# Fitting a nanobody to an HPr phosphocarrier protein

How can a binder cover greasy side chains while satisfying the polar groups beside them? That problem arises on this HPr family phosphocarrier protein from a Christensenellaceae bacterium, where a helix bearing both leucines and glutamates lies next to a strand with backbone groups available for hydrogen bonding.

Target sequence: MKETPISIKSLLPFNRQQALRIVSKADNFRAQCLIKSKDGVINAKSVLGLMSLRPGDHRLSCNGVDEEQAHETLLELLSVMLSEK

Starting binder, a 125-residue nanobody: DVQLVESGGGSVQAGGSLRLSCAASGKGFTASAMGWFRQAPGKEREGVAAGHVVATEKYYADSVKGRFTVSLDNAENTVYLQMNSLKPEDTALYYCAAARRYSDRLYLPSVWDYWGQGTQVTVSS

Predicted complex (target, then binder):
Amino acid sequence: MKETPISIKSLLPFNRQQALRIVSKADNFRAQCLIKSKDGVINAKSVLGLMSLRPGDHRLSCNGVDEEQAHETLLELLSVMLSEK
Amino acid sequence: DVQLVESGGGSVQAGGSLRLSCAASGKGFTASAMGWFRQAPGKEREGVAAGHVVATEKYYADSVKGRFTVSLDNAENTVYLQMNSLKPEDTALYYCAAARRYSDRLYLPSVWDYWGQGTQVTVSS
């Protein structure tokens, strides 16, 4: 399992287009990809889940045979999205 | 083309402080990490401090922990290095670097895709 604390408050809430970008990338991987917070766990392969994500302290968790590649790719995507703001 | 431009280098007496800045520019620039390396004459380039854009982890070389602080301004594509309690051993050419991909091995030069030209820091006794 690869799990990393992340700072994405300035991207939240995700709109539908942002959520679709994340799901589109996450779906390329077998790993379970989750965004964890104190208030719950959101599936990064769920558009509705991502759009419901609230500001707070988050962790990105990837678990599976390709967890390292999934983790790296999602962190890179989030970095790109932050630079676009 | 991507360019990294360092500033803030100079000469200071031991015990002093300096603040380095590095702004990244260029079409299509994105980074997952930005950081600082240094190279003293006759020595290999070494990682000093680095941070991630999204992940909150930071890297510091053991020799600078507690004295140096790295920070990132993602809106400005800028990384800073606050250097306090400077020692003559900190004398080096300091390079800014940026990486497109996430890595938990930020001390390795091979991780970094873009490099600045360097800014000289000289610490006298």
């Amino acid at each position: 399992m690869k799990e990393t604390p992340i700072s994405i408050k300035s991207l939240l809430p995700f709109n539908r287009q942002q959520a679709l970008r994340i799901v589109s990338k996450a779906d390329n991987f077998r790993a379970q990809c989750l965004i964890k917070s104190k208030d719950g766990v959101i599936n990064a392969k769920s558009v509705l889940g991502l759009m419901s994500l609230r500001p707070g302290d988050h962790r990105l968790s990837c678990n599976g045979v390709d967890e390292e590649q999934a983790h790296e790719t999602l962190l890179e995507l989030l970095s790109v999205m932050l630079s676009e703001k | 083309d991507v360019q990294l431009v360092e500033s803030g280098g100079g000469s200071v007496q031991a015990g002093g402080s300096l603040r380095l800045s590095c702004a990244a520019s260029g079409k299509g620039f994105t980074a997952s990490a930005m950081g600082w390396f240094r190279q003293a004459p006759g020595k290999e380039r070494e990682g000093v401090a680095a941070g991630h854009v999204v992940a909150t982890e930071k890297y510091y070389a053991d020799s600078v922990k507690g004295r140096f602080t790295v920070s990132l301004d993602n809106a400005e594509n800028t990384v800073y290095l606050q250097m306090n309690s400077l020692k003559p051993e900190d004398t080096a050419l300091y390079y800014c670097a940026a990486a497109r991909r996430y890595s938990d091995r930020l001390y390795l030069p091979s991780v970094w895709d873009y490099w600045g030209q360097g800014t000289q820091v000289t610490v006298s006794s």

Numbering runs sequentially along each chain, without an antibody scheme. All structures and binding effects described here are computed, not measured. Each variant is made from, and compared with, the working design, meaning the best so far. Mutations are always in the binder, within its loops CDR1, CDR2 and CDR3.

## CDR2 and the target's strand

Is the T30->D, V54->T variant a stronger or a weaker candidate for binding?

Result: Much weaker, the prediction suggests, with no reliable bound structure. In the starting design, T30 touches target V80, while V54 sits against target I6, L75, L78 and S79 and pairs its backbone with S7. Both mutations add polarity beside hydrophobic groups, so either could be responsible.

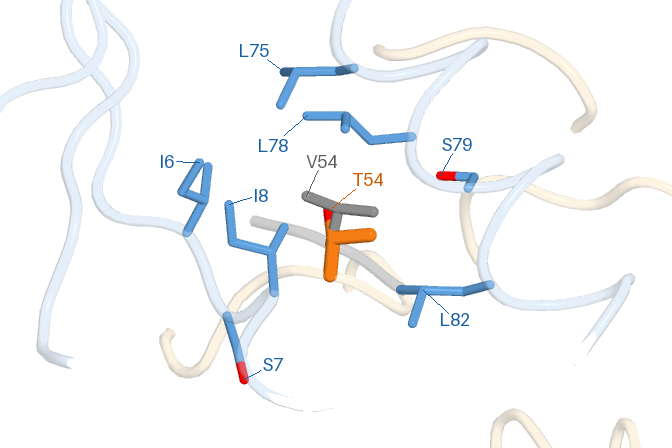
V54->T overlaid on the earlier pose near target I6, L75 and L78, with the old side chain gray, the new one orange and target residues blue. Throughout, dashed lines are the polar contacts of just the one model drawn; some don't hold up in repeat predictions, and the text doesn't count them.

Is this binder improved by A55->I with Y102->F?

Result: It appears not; predicted binding worsens. In CDR2, I55 reaches target L75, whereas alanine only grazed the strand. In CDR3, F102 keeps target L75 and trades H71 for E72. However, binder T56 loses its backbone hydrogen bond to target P5, and binder D104 its salt bridge to target K2. These losses may outweigh the gains, which include a bond from binder A31 to target S83.

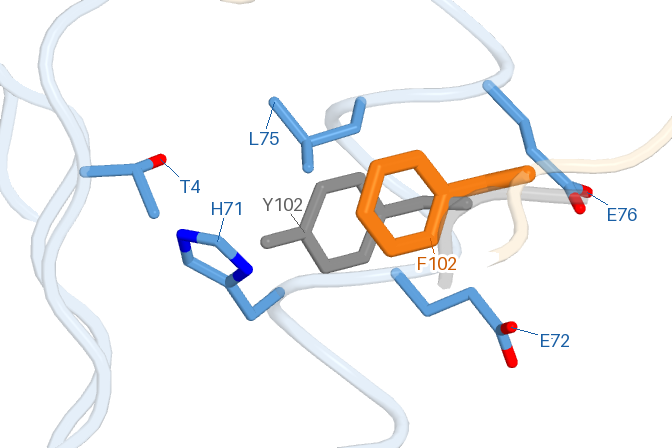
Y102->F near target H71, E72 and L75.

Does V54->H help or hurt?

Result: It hurts badly in the model, which finds no convincing complex. Valine's neighbors on the target include I6, L75 and L78, and a larger, polar ring probably suits that greasy patch poorly.

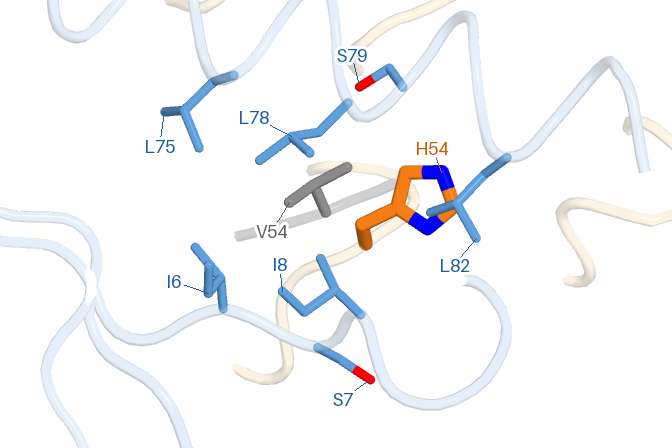
V54->H overlaid on the earlier pose among target I6, L75, L78 and L82.

## Three loops across the site

Should S32->R, E57->L, R100->H and Y102->R together be considered a downgrade?

Result: Yes, a large predicted downgrade, with no dependable pose. Binder S32 and E57 had only brushed the target, but R100 formed a salt bridge with target E76 and Y102 rested on H71 and L75. Mostly neutral histidine is unlikely to preserve that bridge, though no single mutation can be blamed.

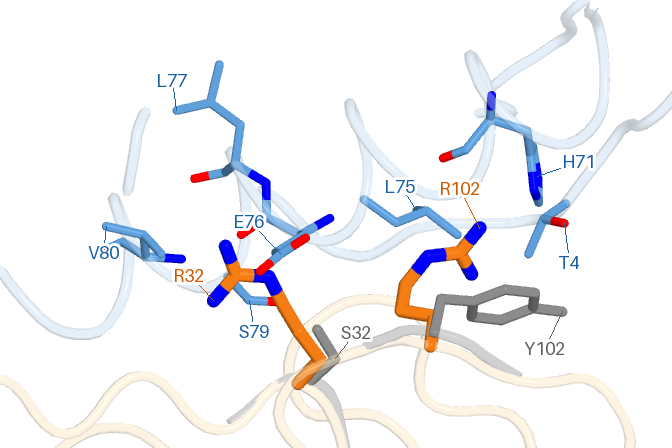
Y102->R and S32->R overlaid on the earlier pose near target H71, L75, E76 and S79.

Good or bad for binding: T56->F, E57->L, R100->N and R101->N?

Result: Very bad, by prediction; the placement becomes uncertain. Binder T56 lay along target P5, I6 and S7, and the two arginines met target E76 and E72. Removing positive charge opposite these glutamates could be costly, as could adding hydrophobic bulk beside the strand.

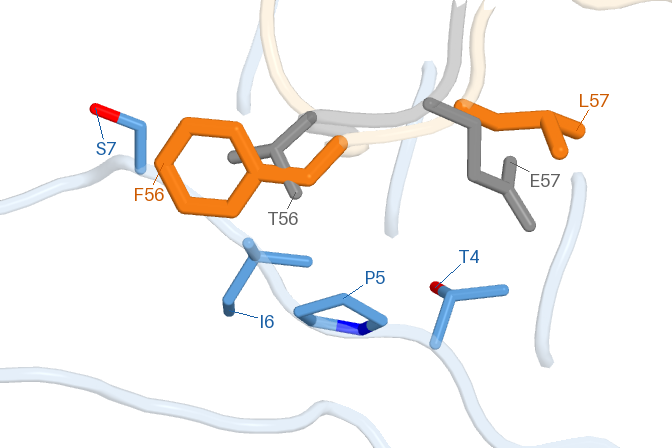
T56->F and E57->L beside target T4, P5, I6 and S7.

Do T30->P, S32->A, A55->I and R100->Q make a stronger or a weaker candidate?

Result: Far weaker, it seems, as no trustworthy complex is predicted. Glutamine lacks the charge that paired R100 with target E76, and proline constrains CDR1 where it met target V80. The effects cannot be separated from those at binder positions 32 and 55.

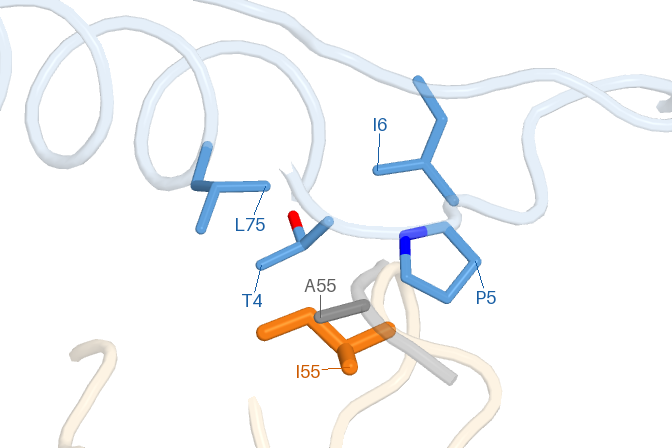
A55->I near target T4, P5, I6 and L75.

Is the binder improved by A31->R, S32->M, R101->G and D104->A?

Result: It appears not; predicted binding worsens sharply, without a credible pose. Two small CDR1 residues close to target S79 become long ones, while CDR3 gives up the side chains that met target E72 and K2. Both crowding and lost attraction are plausible.

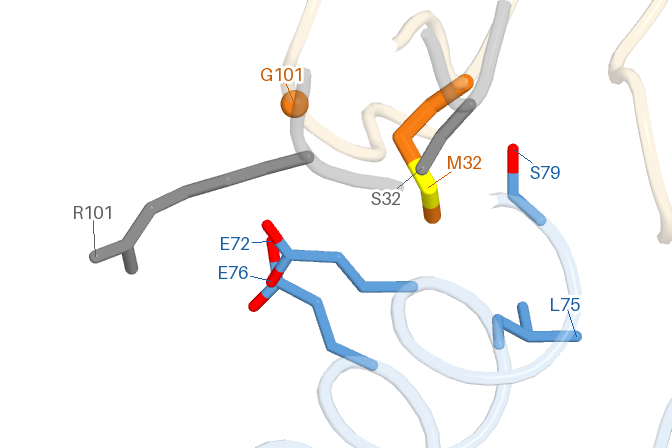
S32->M and R101->G near target E72, E76 and S79.

## CDR1 and CDR3 along the helix

Does F29->Y with Y102->R help or hurt?

Result: It helps, according to the model, and this becomes the working design. Where tyrosine lay against target H71 and L75, R102 forms a salt bridge with E72, contacts L75 and E76, and makes a backbone hydrogen bond to E76. Y29 only skims target S83 and E84, which phenylalanine did not steadily reach. Binder A31 and S32 gain hydrogen bonds to target S83 and E76, respectively, while the bridge to target K2 disappears.

Arginine's greasy stem and positive tip seem suited to a leucine beside glutamates. Still, it is not tested alone, and it also appears in an earlier variant that fares badly.

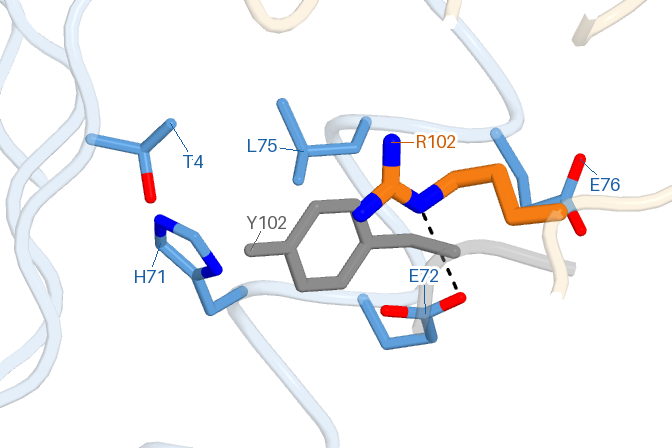
Y102->R near target E72, L75 and E76.

Should S32->T be considered a downgrade from the working design?

Result: No, a predicted upgrade, and it is carried forward. Serine's hydrogen bond to target E76 gives way to threonine's contact with S79. Binder T30 and V53 also regain contacts with target V80 and S79, respectively. The added methyl may seat the loops more snugly, enough to offset R102 also losing its hydrogen bond to target E76.

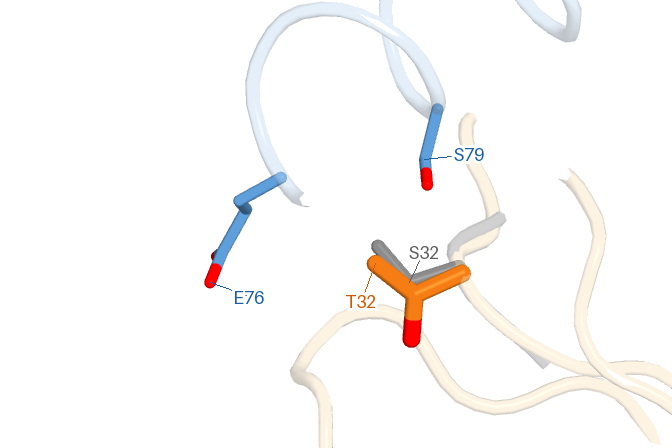
S32->T beside target E76 and S79.

## The hydrophobic patch and its rim

Good or bad for binding: V54->L?

Result: Very bad, the prediction says. Leucine picks up target L75 and L82 but loses I6 and the backbone bond to S7. Binder T56 also lets go of target P5 and I6. In this loop context, the longer side chain seems to gain the helix at the expense of the strand.

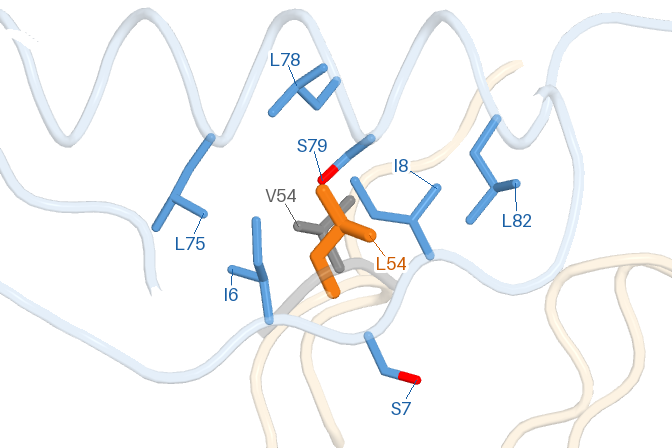
V54->L among target I6, S7, L75, L78 and L82.

Is the A31->Y variant a stronger or a weaker candidate?

Result: Weaker, the model suggests. Y31 keeps alanine's backbone hydrogen bond to target S83 and adds packing there, but N77, in the binder's framework, loses its own bond and contact with S83. The ring may simply displace a useful neighbor.

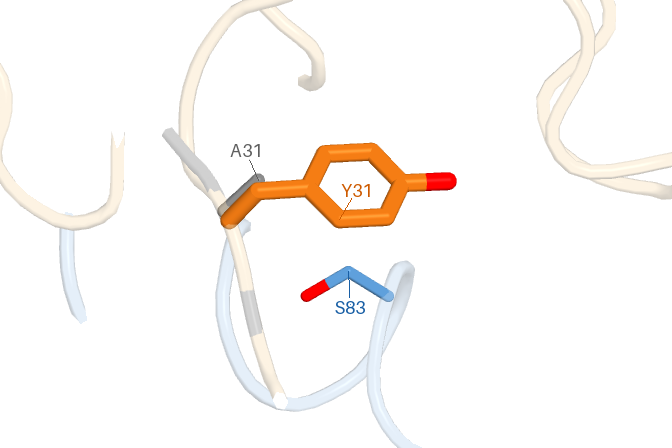
A31->Y beside target S83.

Is the binder improved by T30->R, A31->T, V53->R and R102->L?

Result: It appears not; predicted binding falls steeply. L102 still touches target E72 and L75 but cannot form the salt bridge. T31 loses the backbone bond to target S83, R30 loses target E84, and R53 trades target L82 for S83. Extra hydrophobic contacts at binder V54 apparently do not compensate.

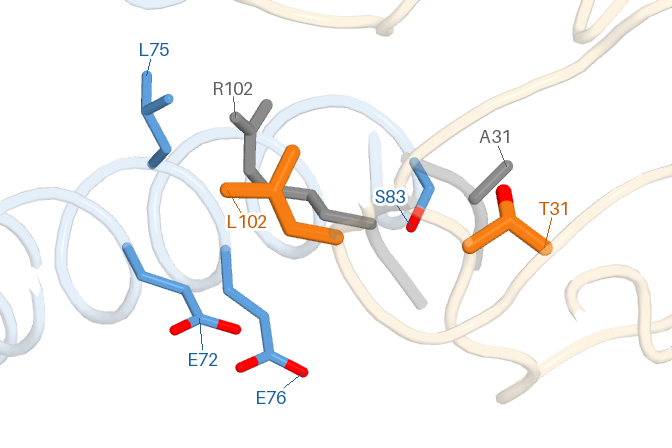
R102->L and A31->T near target E72, L75, E76 and S83.

Does T32->D help or hurt?

Result: It hurts greatly in the prediction, leaving no well-defined complex. Threonine rested against target S79. Aspartate puts negative charge close to target E76, so repulsion is a likely explanation.

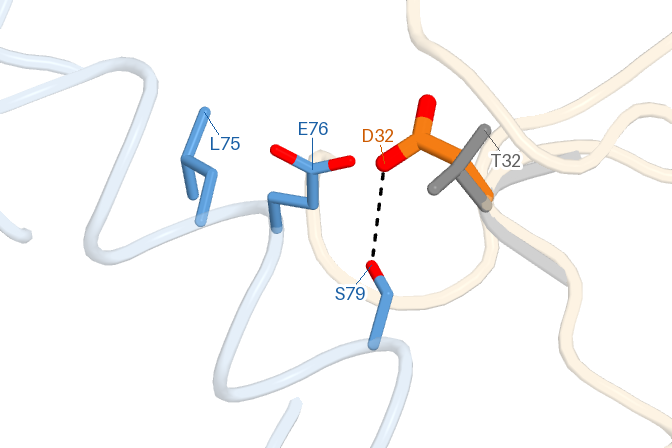
T32->D near target L75, E76 and S79.

Should the variant with T30->S, A31->Y, V54->L and A55->V be considered a downgrade?

Result: No, a predicted upgrade, and the new working design. L54 keeps valine's contacts and the backbone bond to target S7 while adding I8, L75 and L82. V55 rests on target T4 and L75, making firmer contact than alanine did. S30 retains target V80 and E84, and Y31 lies against target S83, again as binder N77 loses contact. Binder Y29 now pairs its backbone with target K85.

A31->Y and V54->L each worsen predicted binding alone, so context matters. Perhaps V55 supports a loop shape that lets leucine reach both helix and strand, but no variant isolates it.

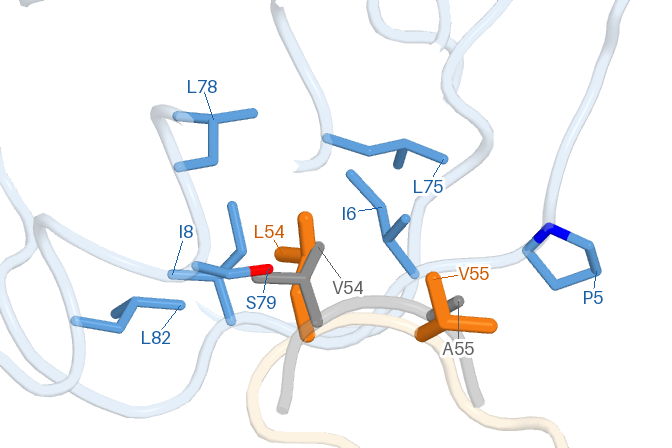
V54->L and A55->V against target I6, I8, L75, L78 and L82.

## The edges of the interface

Good or bad for binding: Y29->K with T56->N?

Result: Bad, as modelled. K29 hydrogen-bonds to the backbone of target S83 and K85, but tyrosine's packing and backbone pairing with K85 are gone. N56 has no stable contact where threonine met target P5, I6 and S7, and binder L54 loses target I8. Both edges appear to loosen.

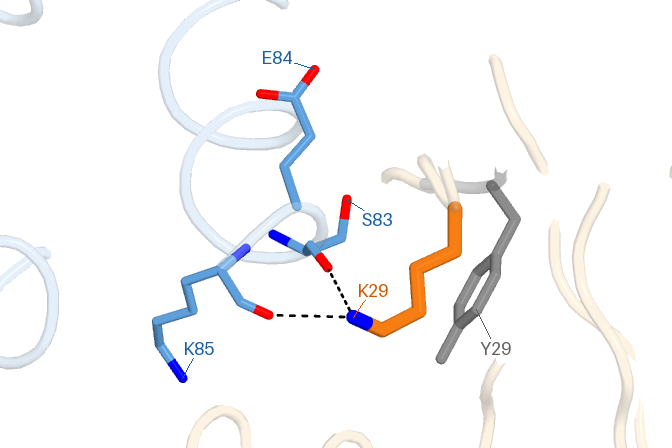
Y29->K near target S83, E84 and K85.

Do V53->Y and T56->E make a stronger or a weaker candidate?

Result: Much weaker, the prediction indicates. Valine sat against target S79, L82 and S83, whereas Y53 only grazes S7 and L82. E56 loses the backbone bond to target P5, and binder Y29 separates from target K85. The larger side chains may not fit this close approach.

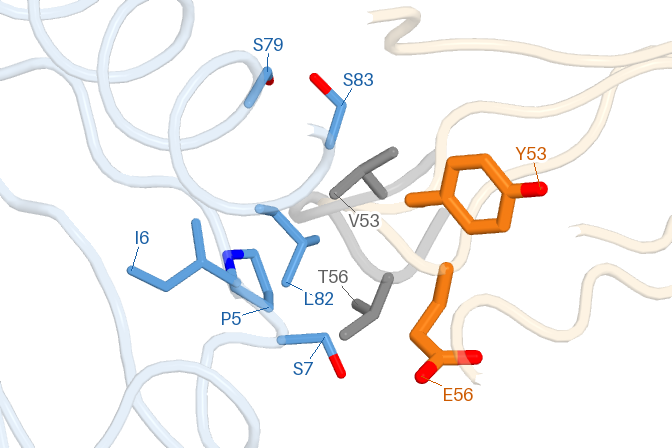
V53->Y and T56->E near target P5, S7, S79 and L82.

Is the binder improved by S30->L with R102->F?

Result: It appears not; predicted binding is far worse. F102 stays against target L75 and E76 but forfeits the salt bridge to E72 and the hydrogen bond to E76. L30 shifts from target V80 toward S83, and neighboring Y29 loses target K85. Lost charge pairing and a displaced CDR1 could both contribute.

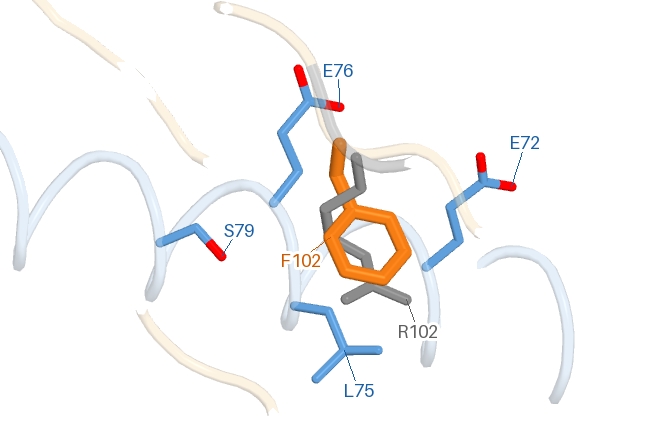
R102->F near target E72, L75 and E76.

Does the combination G28->S, Y29->F, T32->A and W112->Y help or hurt?

Result: It hurts considerably in the model. S28 loses glycine's backbone bond to target K85, although F29 preserves tyrosine's contacts there. A32 scarcely reaches target S79, and binder R101 loses a salt bridge with target E76. Position 112 has no stable target contact before or after, so contacts cannot explain any effect it has.

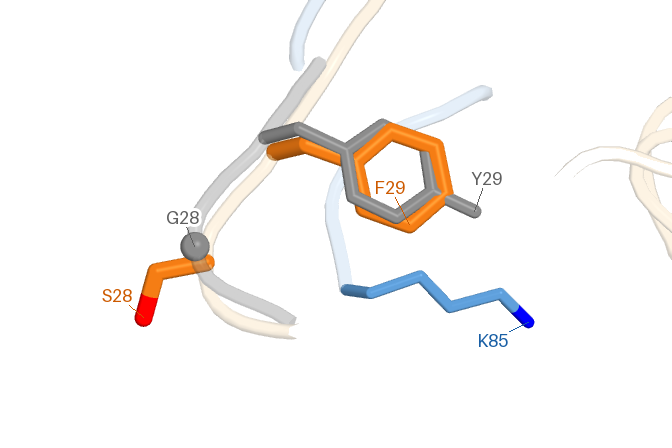
Y29->F and G28->S beside target K85.

## What this target wants

The best design overall, predicted to bind far better than the start and with a confidently modelled interface, carries F29->Y, T30->S, A31->Y, S32->T, V54->L, A55->V and Y102->R.

Final sequence: DVQLVESGGGSVQAGGSLRLSCAASGKGYSYTAMGWFRQAPGKEREGVAAGHVLVTEKYYADSVKGRFTVSLDNAENTVYLQMNSLKPEDTALYYCAAARRRSDRLYLPSVWDYWGQGTQVTVSS

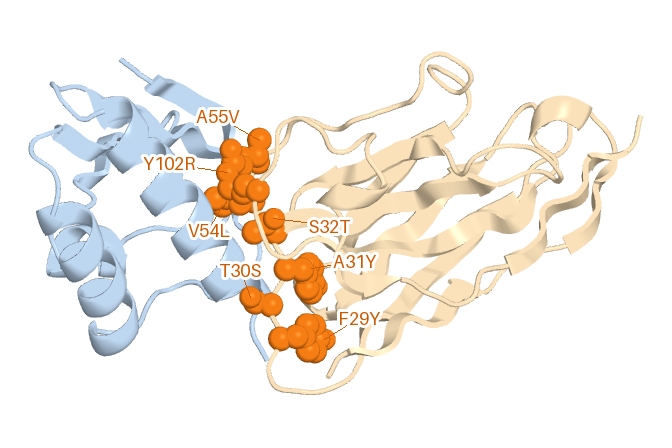
The final complex, with the target pale blue, the binder pale orange and side chains that differ from the start as orange spheres.

The predictions favor an aliphatic center at binder positions 53 to 55, covering target I6, I8, L75, L78 and L82, with the backbones of 54 and 56 bonded to target S7 and P5. Leucine at 54 is favored only alongside the accompanying mutations at 30, 31 and 55.

On the helix, they favor arginines at binder 101 and 102, opposite target E76 and E72, and threonine at binder 32 against target S79. At the target's tail, from S83 to K85, the preferred arrangement has binder glycine at 28, an aromatic ring at 29, a small residue at 30 and a backbone hydrogen bond from 31.

The clearest things to avoid are histidine at binder 54, aspartate at 32, and enlarging 31 or 54 in isolation. Variants that remove CDR3 arginines or replace T56 also fare poorly, though always with other mutations present. Added packing is predicted to disappoint when it costs the backbone pairing with the target's strand.